Mutations in a minibinder directed at a GIY-YIG domain

The site on this bacterial GIY-YIG domain-containing protein posed a problem of mixed chemistry. Hydrophobic strand residues lay among charged side chains and exposed backbone groups, so a binder covering the nonpolar surface also had to accommodate polar atoms that would otherwise face water. All structures and effects described here came from comparing computer-predicted complexes, and none was measured.

Target sequence: MRCFLYILKSLKDQEYYIGIAEDVEKRLKQHNAGKTFSTRSRRPFLLIYEEEHPTREAARKREMFLKSYAGVKEKRKIVNRIKNIGL

Starting binder, 93 residues: MSREEIARAARELLAKLKSSNPRERREGYRMLESLSAEEIKSIGREILRKYPSEGNARRLQERYLRSIERAVKEGDLESARIYFPGIVELSPN

Predicted starting complex, target first:
Amino acid sequence: MRCFLYILKSLKDQEYYIGIAEDVEKRLKQHNAGKTFSTRSRRPFLLIYEEEHPTREAARKREMFLKSYAGVKEKRKIVNRIKNIGL
Amino acid sequence: MSREEIARAARELLAKLKSSNPRERREGYRMLESLSAEEIKSIGREILRKYPSEGNARRLQERYLRSIERAVKEGDLESARIYFPGIVELSPN
């Protein structure tokens, strides 16, 4: 079953959150409703990026990469493309 | 609100909500709070029309606009206010 890697931006702290879900809209609503303890204090969130993967395992490997030191450059590229390239 | 006023509001909200200056962002949110649901919808449509992104970002802008339109139809001003920054954040810089 396909799964998405998604990136949220916190409007409170202007920083990002990376996660995976089969239904990103539902997961975003859960974050904004305060149902996820780790993100409750950082609400509200905006969905700014999502990418589809064929399996949850593939999405999790992508998530782990983007959260790692090795993936910092790629994460920054994704986020900066959204913010800066449209100028 | 006239077409010219909508265009000016769109530029102002884009500038303020995307500013690196927290004071300007707060001013943008105060402006957003003063708008009616129909004004939020009209300005959101104008931002997407005039400042569309491409690819992934454009698809998400469109989803935010649809969510605003649904919220306005249901009379849910608070949801419209919550969704509007998504269109702005995803706009080209």

Each design was made from, and compared with, the best one so far, called the working design. Residues belong to the binder unless marked as the target's.

1. R25→E was expected to reduce affinity sharply and was discarded. R25, in helix 2, had rested against target Q14, whereas the variant could not be placed reliably on the target. That contact with a neutral residue did not explain so large a response to charge reversal.

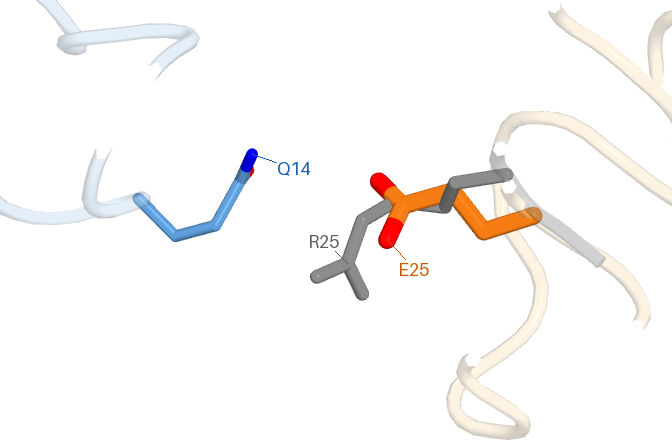
R25→E near target Q14, with the old side chain gray, the new one orange and the target's residues blue. Here and below, any dashes link polar atoms that lie close in one sampled model; the text goes by what most predictions agree on, which may be fewer bonds.

2. L60→A with R63→K greatly reduced expected affinity, and neither was kept. In helix 4, L60 had covered target L47, I48, Y49 and E50, while R63 formed a salt bridge with target E50. No dependable binding mode remained. Alanine offers less nonpolar surface and lysine fewer hydrogen-bond donors, so either could have been responsible.

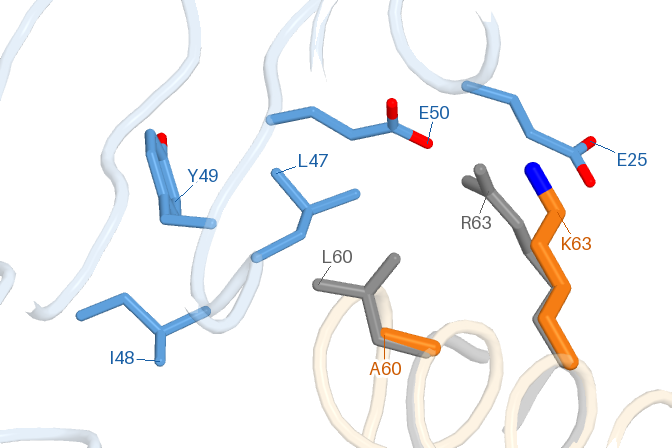
L60→A and R63→K, overlaid on the earlier pose, with target E25 and L47 to E50.

3. R59→T left expected affinity essentially unchanged and was not adopted. This helix 4 position lost its salt bridge to target E50, and N93 lost its contacts with target K83 and N84. The bridge appeared dispensable, perhaps because R63 also paired with that glutamate.

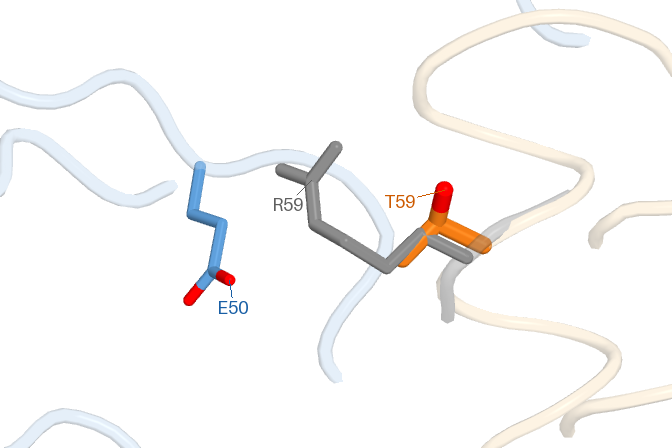
R59→T beside target E50.

4. L60→I and I82→L were together expected to enhance affinity, and both entered the working design. I60 still covered target L47, I48 and Y49 but no longer packed against target E50. In helix 5, I82 had grazed target L46, and L82 lightly touched target P44 as well. Reshaping these side chains may have improved the hydrophobic fit, though their contributions were not separated.

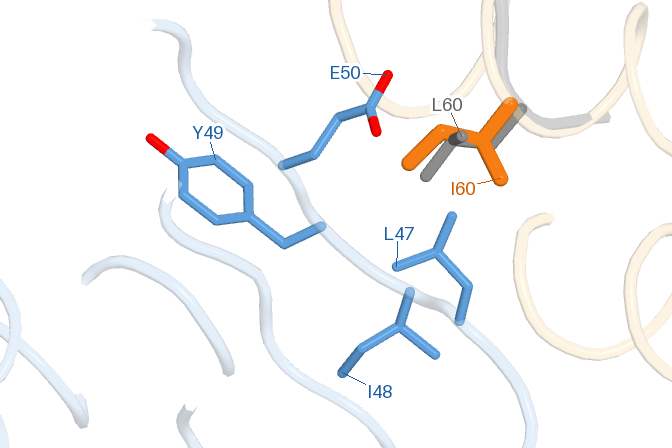
L60→I against target L47, I48, Y49 and E50.

5. For R63→V with N93→F, the prediction was a steep reduction in affinity, and both were dropped. R63 had paired with target E50, and the terminal N93 had hydrogen-bonded to the backbone of target K83. Neither nonpolar side chain could supply such interactions, and the model found no convincing complex. Blame could not be assigned to either alone.

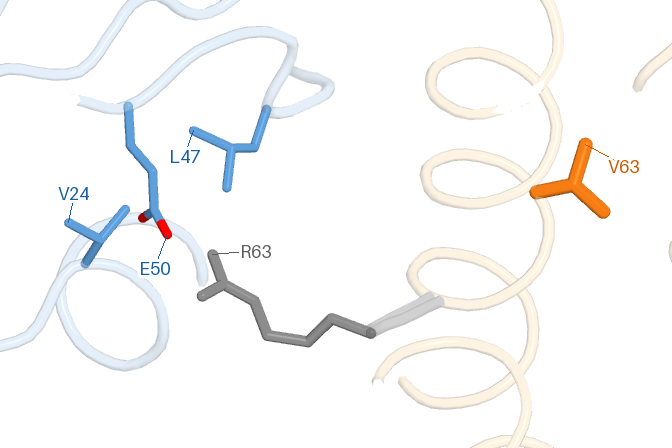
R63→V, overlaid on the earlier pose, with target V24, L47 and E50.

6. P85→Q was expected to enhance affinity greatly and was carried forward. P85, in helix 5, had packed against target L46, while Q85 only brushed target L11 and L46. L82 now settled against target L46, and R25 left target Q14. Proline lacks the amide hydrogen used in helical bonding, so its removal may have let the helix seat better.

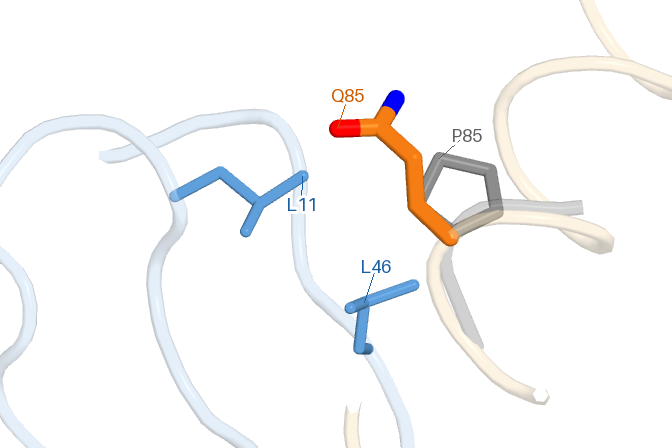
P85→Q near target L11 and L46.

7. K18→R with L90→F reduced expected affinity severely, leaving the working design as it was. K18, in a loop, had made no consistent target contact, whereas L90 in helix 5 had lain against target I48. The variant had no well-defined placement. Crowding by the aromatic ring was plausible, but an effect of R18 was not excluded.

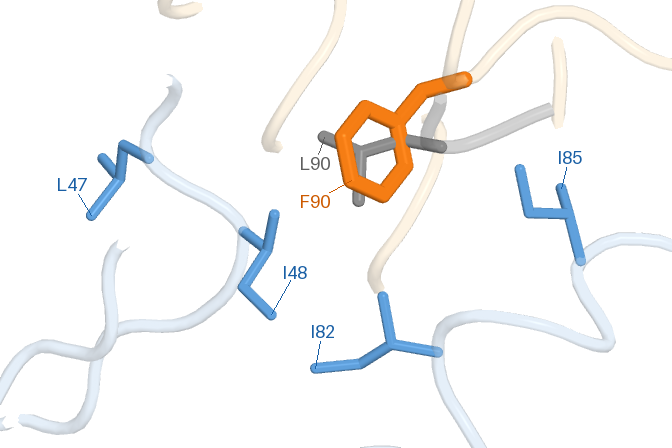
L90→F with target L47, I48, I82 and I85.

8. E89→L and S91→A were expected to enhance affinity, and the pair was retained. In helix 5, E89 had contacted target K9 and L46, forming a salt bridge with the lysine. L89 gave up the bridge but additionally reached target I48, I82 and I85, a nonpolar patch that probably suited leucine better. Loop position 91, previously without a stable contact, gained a backbone hydrogen bond to target R81. Elsewhere, L17 met target I85, K18 met target K83, and R25 hydrogen-bonded to the backbone of target G86.

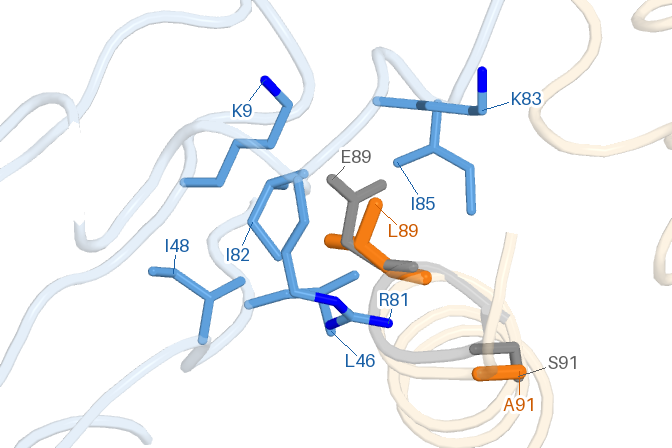
E89→L and S91→A with target K9, L46, I48, R81, I82, K83 and I85.

9. R26→H combined with Y64→W was expected to reduce affinity and was set aside. H26, in helix 2, preserved the packing on target L87. In helix 4, W64 kept tyrosine's contact with target L46 and a hydrogen bond to the backbone of target L47, adding packing on target L28 and L47. However, L89 lost target L46, so the larger ring may have disturbed neighboring packing.

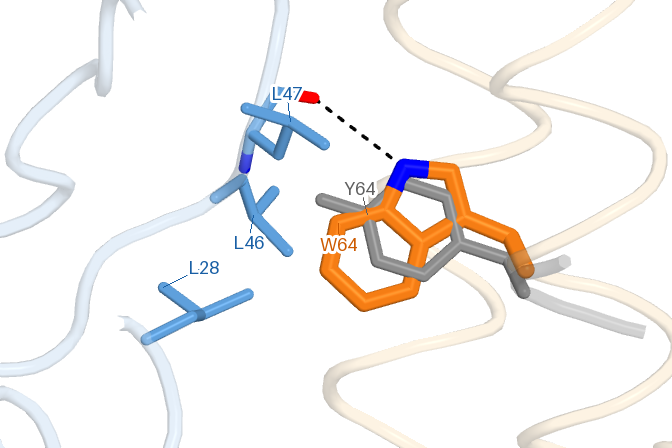
Y64→W with target L28, L46 and L47.

10. L89→F brought a large reduction in expected affinity and was rejected. Phenylalanine still touched target K9, I48 and I82 but lost target L46 and I85. The contacts recently gained by L17, K18 and R25 also disappeared. This lone mutation suggested that shape mattered at position 89 as well as hydrophobicity.

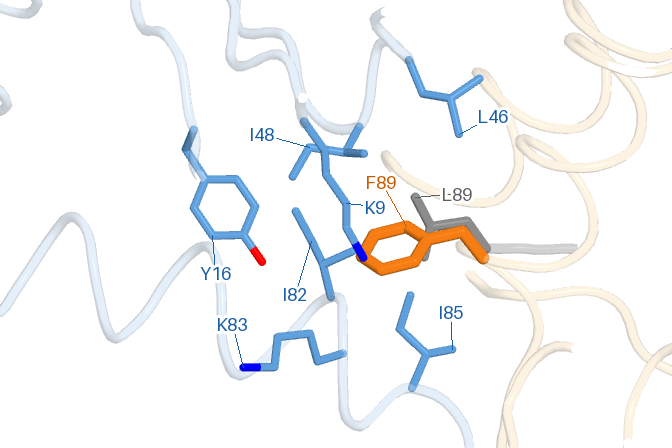
L89→F among target K9, Y16, L46, I48, I82, K83 and I85.

11. With L89→I, affinity was expected to stay about the same, and leucine was kept. Isoleucine reproduced all of leucine's contacts, while I60 regained target E50 and V88 reached target I85. The patch apparently accepted either branched aliphatic side chain of this size.

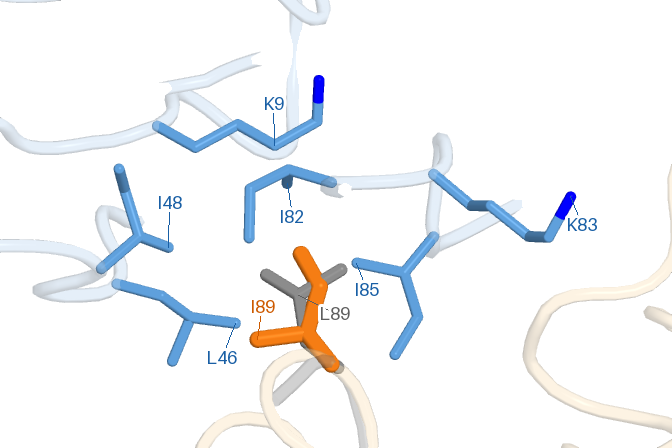
L89→I among target K9, L46, I48, I82, K83 and I85.

12. Y83→W with L90→Y was expected to reduce affinity markedly, and neither was retained. In helix 5, Y83 had only skimmed target K29, while L90 packed on target I48 and made a backbone hydrogen bond to target R81. The variant's placement was uncertain. An aromatic residue at position 90 had again accompanied a large loss, although again with a second mutation.

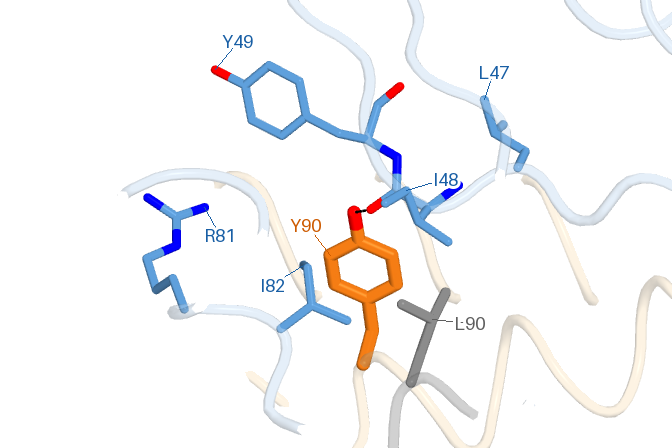
L90→Y with target L47, I48, Y49, R81 and I82.

13. R25→F and A91→P together reduced expected affinity substantially and were discarded. F25 lay against target I85 and G86 without arginine's hydrogen bond, and P91 touched target R81 without alanine's backbone bond. L17 also lost target I85, and Y29 lost its packing and hydrogen bond with target G86. The new nonpolar contacts seemingly failed to compensate.

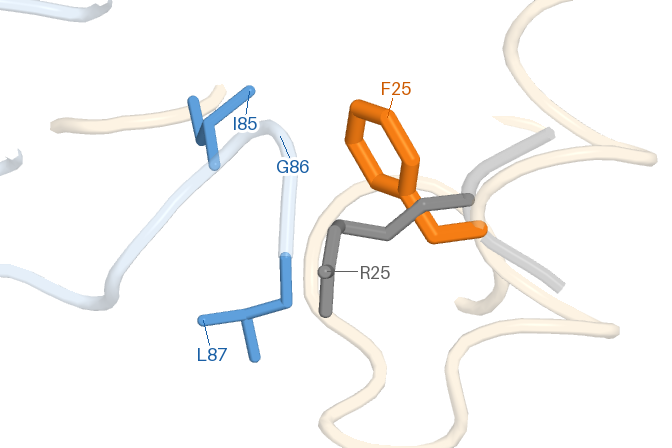
R25→F beside target I85, G86 and L87.

14. R70→Y made no appreciable difference to expected affinity and was not taken forward. R70, in helix 4, had formed a salt bridge with target E25 while lying close to the positive target K29. Tyrosine made no lasting contact. Attraction and repulsion may have roughly cancelled for arginine.

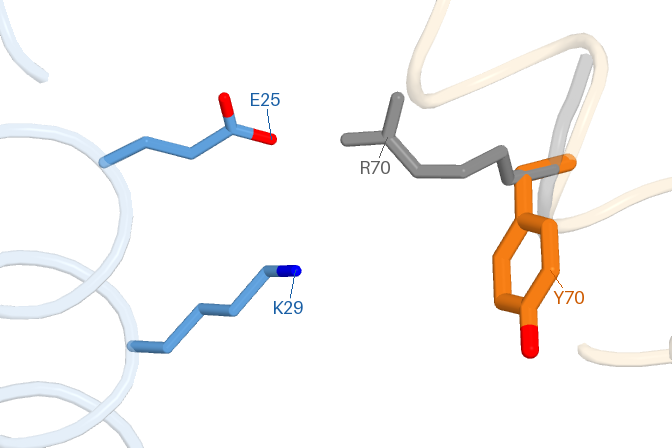
R70→Y near target E25 and K29.

15. Expected affinity was similarly unchanged by R26→I, so arginine stayed. Isoleucine maintained the packing on target L87, suggesting that this contact did not require a charge. Y29 lost its contacts with target G86, perhaps offset by new packing of R25 on target N84 and I85 and of V88 on target I85.

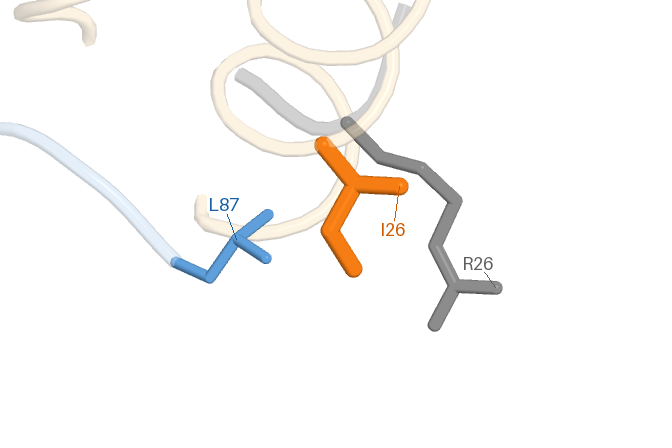
R26→I against target L87.

16. R70→G was also expected to be about neutral for affinity and was not adopted. Removing the side chain eliminated both the bridge to target E25 and the close approach to target K29. As with tyrosine, the result implied little net contribution from R70.

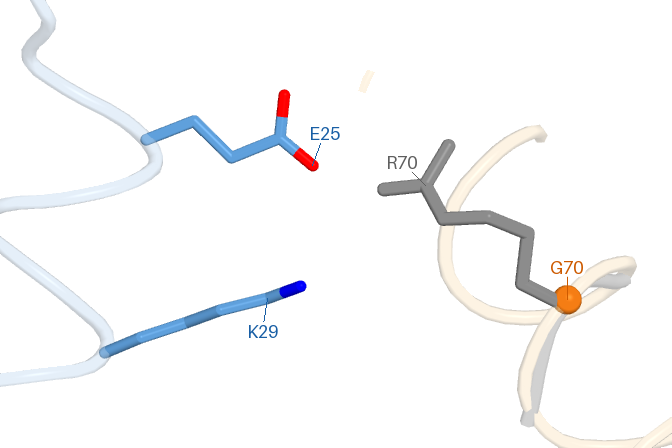
R70→G near target E25 and K29.

17. Y83→N with L89→E was expected to reduce affinity, and the working design stood. N83 lost tyrosine's faint contact with target K29. E89 restored the salt bridge to target K9 but gave up target I48, I82 and I85. The binder shifted, and L17, K18 and R25 lost their contacts. This supported a preference for aliphatic packing at position 89, though N83 may have contributed.

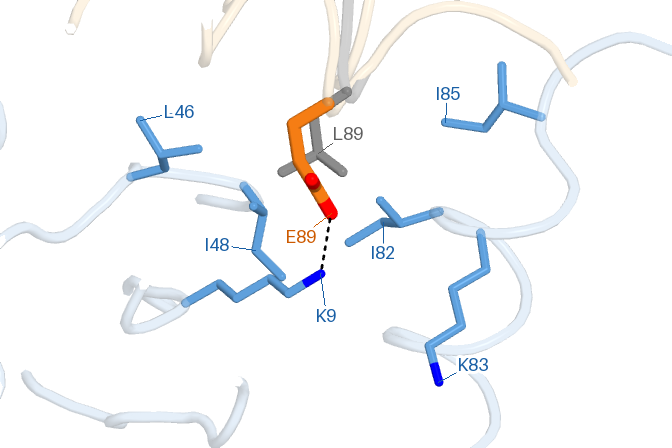
L89→E among target K9, L46, I48, I82, K83 and I85.

The best design overall was design 8, carrying L60→I, I82→L, P85→Q, E89→L and S91→A. Its interface was modelled with confidence, and its expected affinity was greatly enhanced over the start.

Final sequence: MSREEIARAARELLAKLKSSNPRERREGYRMLESLSAEEIKSIGREILRKYPSEGNARRIQERYLRSIERAVKEGDLESARLYFQGIVLLAPN

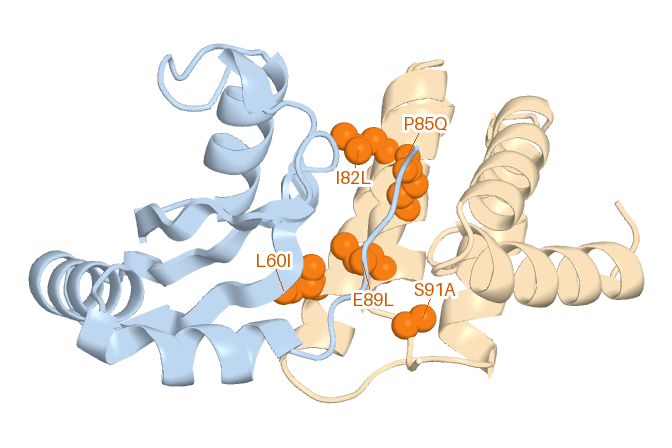
The final complex, with the target pale blue, the binder pale orange and side chains differing from the start as orange spheres.

The predictions favored a binder that covered target L46 to Y49, I82 and I85 with mostly aliphatic side chains: isoleucine at 60, leucine at 82 and 90, and leucine or isoleucine at 89. Glutamine was strongly preferred to proline at 85. Around this core, the favored design paired R63 with target E50 and hydrogen-bonded through N56, Y64, R25 and Y29 to the target's backbone, and through its own backbone at 90 and 91 to target R81. The salt bridges from R59 and R70 appeared optional, and position 26 accepted arginine or isoleucine.

The clearest substitutions to avoid, on these predictions, were glutamate at 25 and phenylalanine at 89. Paired mutations argued less directly against alanine at 60, replacing R63, tryptophan at 64, glutamate at 89, aromatic rings at 25, 90 or 93, and proline at 91.